# Refining an antibody against a YurZ-family protein

The target is YurZ, an alkylhydroperoxidase/carboxymuconolactone decarboxylase family protein from Streptosporangiaceae; the stretch used here may be one domain of it.

Target sequence: MSADDLREVLRFIAYDSGYPAALAALARLTDLEREHALPAPTGQGHEVNANGTGSPIPEPMRQAVAALDAPFGIYMDLQSRMRADMRLLSVRERTFITMTVDVLFQTLQESFRAHLMRALGAGATPEEARAVVRFSTQFGMTKAWRAMHVLDALLTELGTARG

The binder is an antibody Fv, a heavy-chain and a light-chain variable domain, with each chain numbered sequentially from its first residue.

Starting design: VH: QVQLKESGPGLVAPSQSLSITCTVSGFSLTDHGINWVRQPPEKGLEWLGMISYDGITLYNSALKSRLSITKDNSKSQVFLKMNSLQTDDTARYYCAMGGFYLPIRYWGQGTLVTVSA VL: NIMMTQSPSSLAVSAGEKVTMSCKSSQSLFYEEEEINRLAWYQQKPGQSPKLLIYWASMRFSGVPDRFTGSGSGTDFTLTINSVQTEDLAVYYCHQSYGEPTFGGGTKLEIK

A model of the two together, with the target as the first chain:
């Protein structure tokens, strides 16, 4: 994983983890790279895609959020479009990262469903999704076991059996 | 086991309000959203609206001014209110599990509401 | 609103025959980032509530027999029943969740 890939991970997860956490991680990554004389990022090819044609957020959800506060809806949609076009990581990789963030923050309702749905749509298997949650145990066993319960219920309900 | 059951008034006079309660079991309303769908006799299905797990509502744009969906998570109940009823509001009213990302999937049996003088 | 047009409005076939029915939307139901079509198929047997058969255009819901298959993408979708059984007598509805949810008008399947 290159220095550019690591920065894309941090840019990608800021939507879910919050900007302060992502910035703190970036600062620490920069320090470690200097301390160990690791390769620097090139910065190449990262454009903000404010003009993306497809929103990853369903129109009904966009409508519902806009009804609460129209400017918030525009901002959420803009950030979602920008994030959707971060292509250094595959769709599968991006969804596994965001599922991990969901475990850490216990956002196991619509956010986890959206990310699982995108992972399955991109060709991830139920066993790969379970593996992501198993890897999340190193960040908190209790959080991971709650996430495994949610994941198992979703996979069973949707007709995807355990591998 | 996931179950949903609608309870409504049966007969309602024109210009009055409809209130239907959906009682759910086998899942938590803090985890799943609920949709309302109606079906006039011998006709197709019409989506009325939904309430998400966190309480966000969305309504059929043609009916929005007459609809209100609320819930009580602790009682496992979702409430549909519809104002200013007319005879063409006669239908079987269903509640069903579904949110923004997963499909509408588990349905109640529905309750028939007849709007008649 | 997204218009959903189903055809035919009704059909009758013998048990064991293959049945195909169409659903067309007035705009694409494909979310490019998700690579998923927001299209579902429902079965409603006489006197019963609708039951989910197919979600995301082609995925069978839990407990649905494998004779039911969904296909299509974008604006054109098909439900196929490979070997129709007598218990398949029902009205079949397509449903989109790309925009404000809407149902098609239904296809009534009769078994001779």

The site on the target is mostly helical, with a loop from Thr53 to Pro58 along one edge. Pro60, Met61, Ala64 and Leu68 give it a greasy surface. Around that lie acidic residues (Glu59, Glu110, Glu157) and basic ones (Arg87, Arg94, Arg113, Arg118). In the starting model, heavy-chain Phe100 and Tyr101 covered the greasy surface, while heavy-chain Arg105 paired with the target's Glu157. Both the complexes and the verdicts on binding were computed; nothing here was measured. Each mutant was compared with the current lead, which at first was the starting design.

## Heavy-chain D31R with light-chain S97F

Given D31R and S97F, the mutant was expected to fall far short of the current lead in binding the target, so the lead stayed. Heavy-chain Asp31, in CDR-H1, had hydrogen-bonded to the target's Gln109 and, through its backbone, to Arg113. Light-chain Ser97, in CDR-L3, only grazed Pro60. The mutant had no reliably modelled interface. Placing an arginine near the target's Arg113 may have set like charges against each other, though the two mutations were not separated.

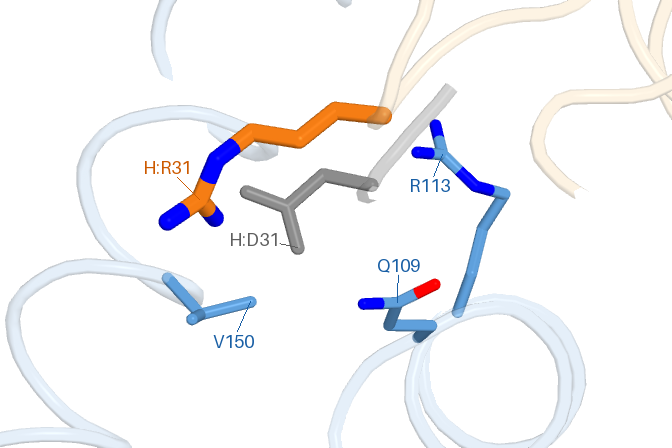
Heavy-chain D31R, old side chain in gray and new in orange, with target residues Gln109, Arg113 and Val150 in blue. Throughout, dashed lines are the polar contacts of just the one model drawn; the discussion ignores those that don't recur across predictions.

## Heavy-chain R105F with light-chain Y31D

Predicted binding strength for the R105F and Y31D mutant seemed much lower than for the current lead, which was kept. Heavy-chain Arg105, in CDR-H3, had formed a salt bridge with the target's Glu157. Light-chain Tyr31, in CDR-L1, had packed against Pro58 and hydrogen-bonded to the backbone of Glu59. The model could not place the mutant with confidence. Phenylalanine cannot pair with Glu157, which may have contributed, but either mutation could be to blame.

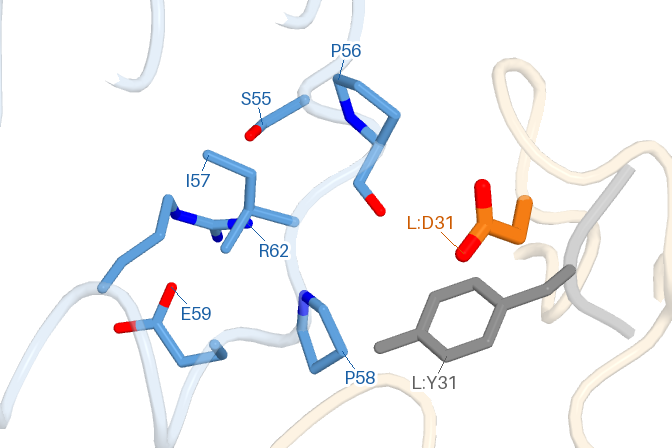
Light-chain Y31D beside target residues Ser55, Pro56, Ile57, Pro58, Glu59 and Arg62.

## Heavy-chain Y101H with light-chain S97I

The combination of Y101H and S97I was predicted to be strongly unfavorable for binding, and the current lead did not change. Heavy-chain Tyr101, in CDR-H3, had packed on the target's Pro58, Met61, Glu110, Ala114 and Met117, whereas light-chain Ser97 made only slight contact with Pro60. No dependable arrangement emerged for the mutant. Histidine is smaller and more polar than tyrosine, a plausible handicap on this largely greasy patch, but S97I may have mattered too.

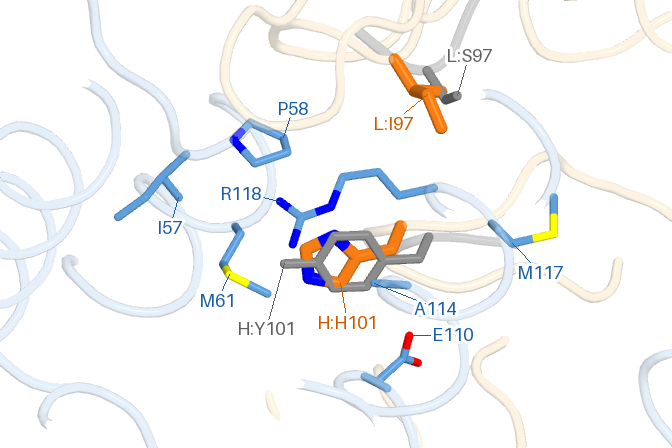
Heavy-chain Y101H and light-chain S97I, with target residues Ile57, Pro58, Met61, Glu110, Ala114, Met117 and Arg118.

## Heavy-chain Y53D, I56K and R105L with light-chain Y31W

With Y53D, I56K, R105L and Y31W together, the mutant's engagement with the target likely faded badly, and the current lead stood. In CDR-H2, heavy-chain Tyr53 had packed on the target's Gln109 and Glu110, and Ile56 on Ala64 and Leu68. Heavy-chain Arg105 had paired with Glu157, and light-chain Tyr31 had held Pro58 and Glu59. The mutant's pose was unreliable. Aspartate near Glu110 and lysine against a greasy patch both look ill suited, but the four effects cannot be divided.

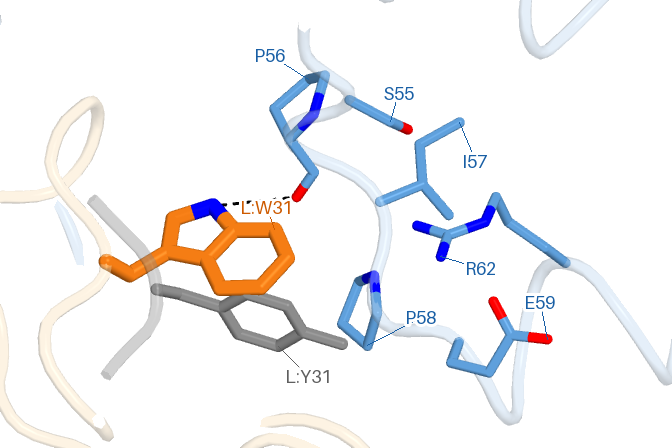
Light-chain Y31W beside target residues Ser55, Pro56, Ile57, Pro58, Glu59 and Arg62.

## Heavy-chain I56L and L58A

Given I56L and L58A, the mutant was expected to surpass the current lead in binding the target, and it became the new lead. In CDR-H2, Leu56 kept the packing of Ile56 on the target's Ala64 and Leu68. Ala58 packed on Pro60, as Leu58 had, and also on Gln63. The pose shifted: the backbones of heavy-chain Tyr59 and Tyr101 gained hydrogen bonds to Gln63 and Glu110, while light-chain Tyr31 lost its contacts with Pro58 and Glu59. The smaller alanine may have allowed a closer fit, though the two mutations came as a pair.

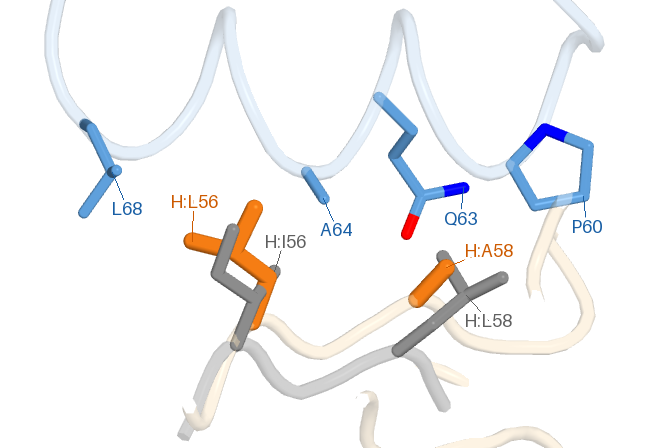
Heavy-chain I56L and L58A, with target residues Pro60, Gln63, Ala64 and Leu68.

## Heavy-chain T30R and Y59T

Predicted binding strength for the T30R and Y59T mutant seemed level with that of the current lead, so neither mutation was carried forward. Heavy-chain position 30, in CDR-H1, stayed at the fringe near the target's Gln109. At position 59, in CDR-H2, the hydrogen bond to Gln63 survived. That bond comes from the binder's backbone, which likely explains why it outlasted the loss of the tyrosine side chain.

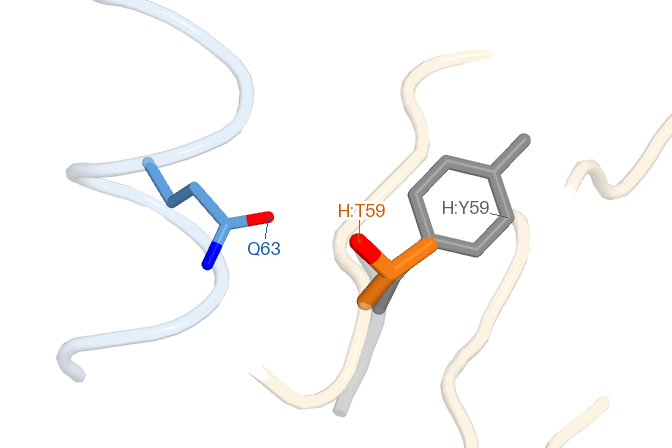
Heavy-chain Y59T beside target residue Gln63.

## Heavy-chain T30I, F100L and L102W with light-chain Y31H

Together, T30I, F100L, L102W and Y31H were predicted to be unfavorable for binding, and the current lead remained. In CDR-H3, heavy-chain Leu100 still touched the target's Pro60 and Met61 but lost Ala64, Glu110 and the backbone hydrogen bond that Phe100 had made to Glu110. Trp102 left Glu110, Arg113 and Ala114 for Met117, Leu154 and Leu158. Light-chain His31 kept to Pro56 and hydrogen-bonded to the backbone of Ser55. The bulkier tryptophan may have disturbed the loop, but the mutations were not tested apart.

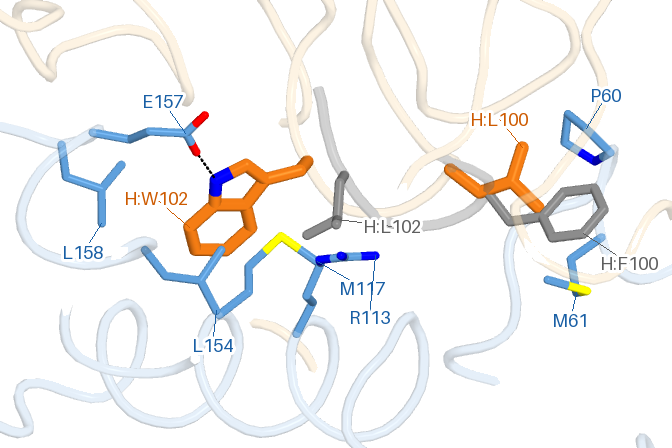
Heavy-chain F100L and L102W, with target residues Pro60, Met61, Arg113, Met117, Leu154, Glu157 and Leu158.

## Heavy-chain F100E with light-chain R38K, S62I and G99P

With F100E, R38K, S62I and G99P, the mutant's engagement with the target likely faded sharply, leaving the current lead in place. Heavy-chain Phe100 had packed on the target's Pro60, Met61, Ala64 and Glu110. Light-chain Ser62, in CDR-L2, had packed on Leu158, while Arg38 and Gly99 contributed little. The mutant's interface could not be modelled with confidence. A glutamate facing greasy residues and the acidic Glu110 is a likely problem, though not an isolated one.

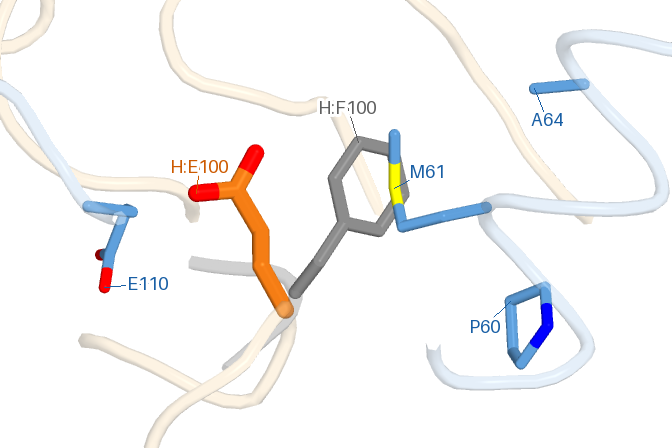
Heavy-chain F100E beside target residues Pro60, Met61, Ala64 and Glu110.

## Heavy-chain Y53N with light-chain S62P

Given Y53N and S62P, the mutant was expected to fall short of the current lead in binding the target, and it was not adopted. Heavy-chain Asn53 only skimmed the target's Gln109 and Glu110, where Tyr53 had packed firmly. Light-chain Pro62 kept Leu158 and added Gly159. The smaller asparagine probably covered less surface, but contacts elsewhere were lost as well, including the backbone hydrogen bond from heavy-chain Tyr101 to Glu110.

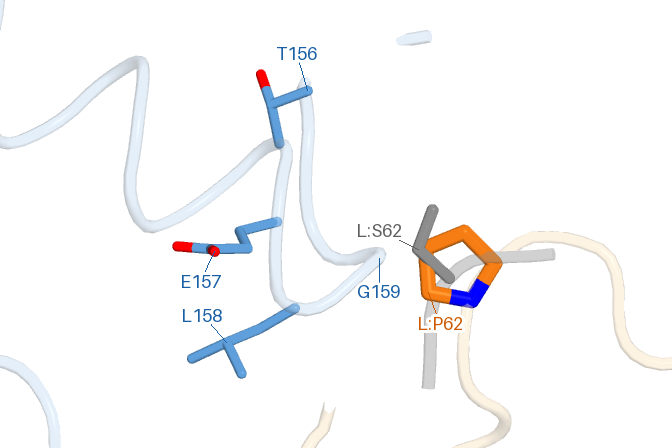
Light-chain S62P beside target residues Thr156, Glu157, Leu158 and Gly159.

## Light-chain I36V

Predicted binding strength for the I36V mutant seemed about level with that of the current lead, which was retained. Light-chain Ile36, in CDR-L1, had packed on the target's Arg118; the slightly shorter valine had no steady contact. Since the prediction hardly moved, that contact probably counted for little.

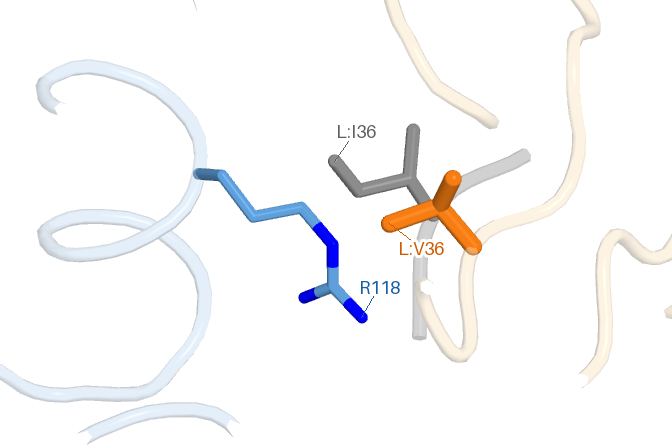
Light-chain I36V beside target residue Arg118.

## Light-chain E33N, E35D, M59D and E100T

The set E33N, E35D, M59D and E100T was predicted to be favorable for binding, and the mutant became the new lead. In CDR-L1, light-chain Asp35 kept the packing of Glu35 on the target's Val91 and gained salt bridges with Arg87 and Arg94. Asn33 touched its surroundings only lightly, giving up the packing of Glu33 on Ala84 and its backbone hydrogen bond to Arg94. Asp59 and Thr100 stayed peripheral. The new charge pairing is a reasonable explanation, but no single mutation can claim the gain.

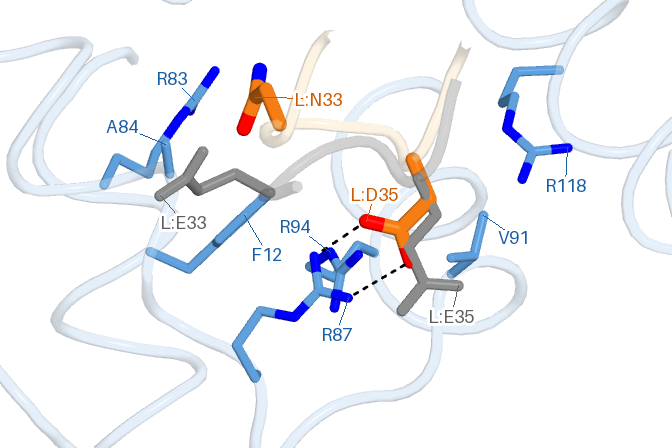
Light-chain E33N and E35D, the old binder laid onto the new pose, with target residues Phe12, Arg83, Ala84, Arg87, Val91, Arg94 and Arg118.

## Heavy-chain M97Y

With M97Y, the mutant's engagement with the target likely faded, so the current lead was unchanged. Heavy-chain Met97, in CDR-H3, had only brushed the target's Glu157, and Tyr97 made no steady contact. So slight a loss does not explain the result.

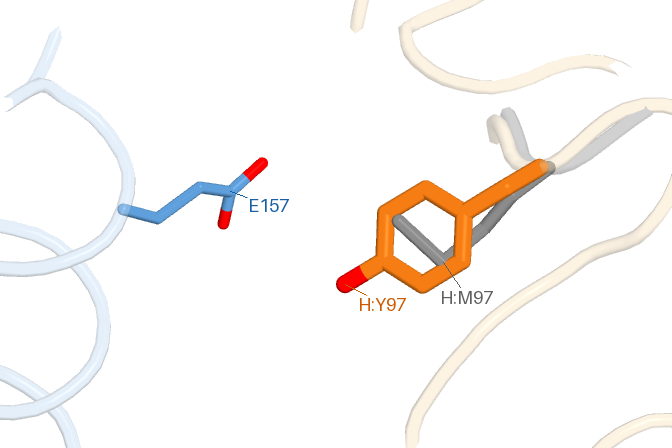
Heavy-chain M97Y beside target residue Glu157.

## Heavy-chain D31E, H32E, A58V and G99K

Given D31E, H32E, A58V and G99K, the mutant was expected to fall far short of the current lead in binding the target, and the lead held. Heavy-chain His32 had packed on the target's Arg113 and Ala58 on Pro60 and Gln63, while Asp31 and Gly99 made only light contact. The mutant had no trustworthy pose. Charge does not account for this, since D31E preserved the negative charge and H32E placed one near Arg113. Valine's extra bulk at position 58 is one possible cause among several.

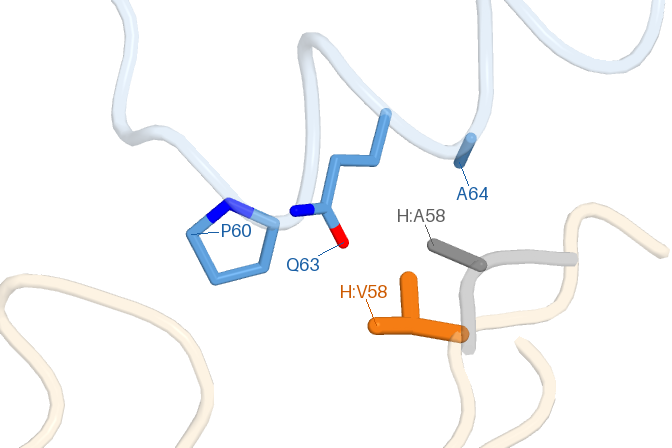
Heavy-chain A58V beside target residues Pro60, Gln63 and Ala64.

## Heavy-chain Y101L

Predicted binding strength for the Y101L mutant seemed higher than for the current lead, and it took over as the new lead. Heavy-chain Leu101 kept the backbone hydrogen bond to the target's Glu110 but gave up the packing of Tyr101 on Pro58, Met61 and Glu110. Meanwhile, light-chain Phe30 and Glu32 gained backbone hydrogen bonds to Ser55, and light-chain Tyr31 packed on that residue. The smaller, still greasy leucine may have let the light chain settle against the loop.

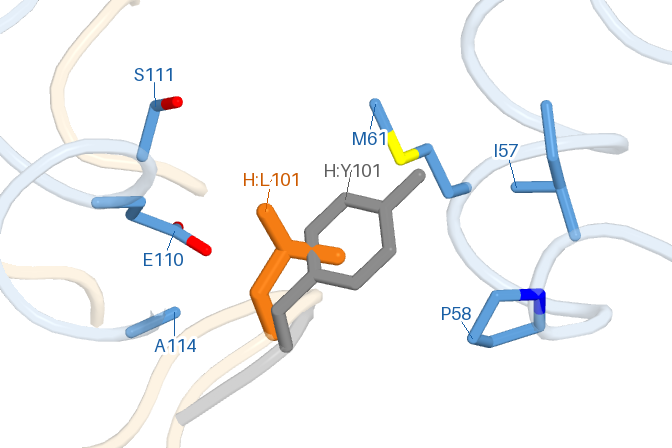
Heavy-chain Y101L, with target residues Ile57, Pro58, Met61, Glu110, Ser111 and Ala114.

## Heavy-chain Y53H, F100R and L102Q with light-chain F61M

The group Y53H, F100R, L102Q and F61M was predicted to be strongly unfavorable for binding, and the current lead was kept. Heavy-chain Phe100 had packed on the target's Pro60, Met61 and Ala64, and Leu102 on Glu110, Arg113 and Ala114. Heavy-chain Tyr53 had covered Gln109 and Glu110, and light-chain Phe61 had packed on Leu158. The mutant could not be placed reliably. Putting a charged arginine and a polar glutamine where greasy side chains had sat probably hurt, though the shares are unknown.

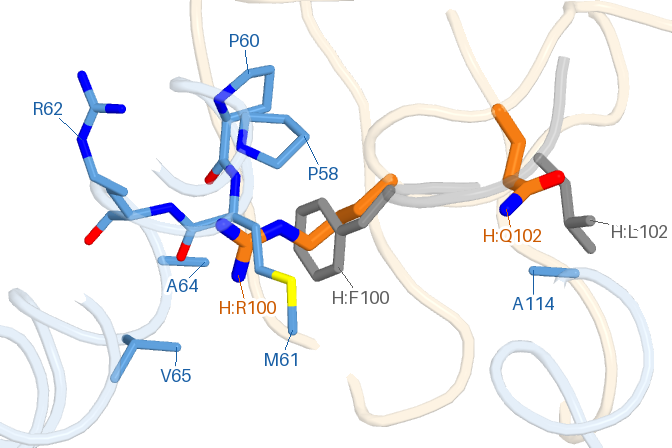
Heavy-chain F100R and L102Q, the variant laid onto the earlier design's pose, with target residues Pro58, Pro60, Met61, Arg62, Ala64, Val65 and Ala114.

## The final design

The best design overall was the Y101L mutant, which also carried heavy-chain I56L and L58A and light-chain E33N, E35D, M59D and E100T. It was predicted to bind far better than the starting design, with a confidently modelled interface.

Final design: VH: QVQLKESGPGLVAPSQSLSITCTVSGFSLTDHGINWVRQPPEKGLEWLGMISYDGLTAYNSALKSRLSITKDNSKSQVFLKMNSLQTDDTARYYCAMGGFLLPIRYWGQGTLVTVSA VL: NIMMTQSPSSLAVSAGEKVTMSCKSSQSLFYENEDINRLAWYQQKPGQSPKLLIYWASDRFSGVPDRFTGSGSGTDFTLTINSVQTEDLAVYYCHQSYGTPTFGGGTKLEIK

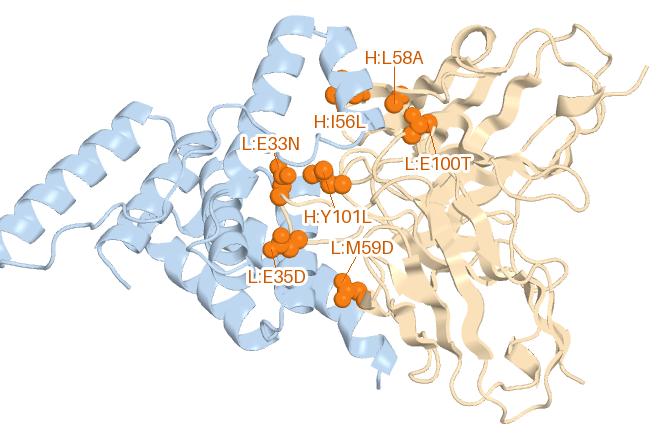
The whole final complex, target in pale blue and binder in pale orange, with side chains that differ from the start shown as orange spheres.

## What this target wants from a binder

The predictions favor a greasy heavy-chain core against the target's Pro60, Met61, Ala64 and Leu68. Phenylalanine suited position 100 best: leucine, glutamate and arginine all came out worse, though always alongside other mutations. Position 56 favored leucine, and lysine appeared only in a failed group. Alanine served well at position 58, and valine is suspect. Leucine at 101 has the clearest support, having been tested alone.

Around that core, the predictions favor keeping heavy-chain Tyr53 over Gln109 and Glu110, Leu102 near Arg113, and Arg105 paired with Glu157. Replacements at these positions always lost ground, but never by themselves. Heavy-chain Met97 is best left alone, for reasons the contacts do not show.

On the light chain, an aspartate at position 35 suits the target's basic Arg87 and Arg94, and Tyr31 is worth keeping beside the Ser55 to Pro58 loop, since aspartate, tryptophan and histidine all appeared in weaker mutants. Position 36 tolerated valine. Above all, the predictions warn against putting charge on the greasy core, and against swapping several contact residues at once, which often left no dependable pose and no way to tell which mutation was responsible.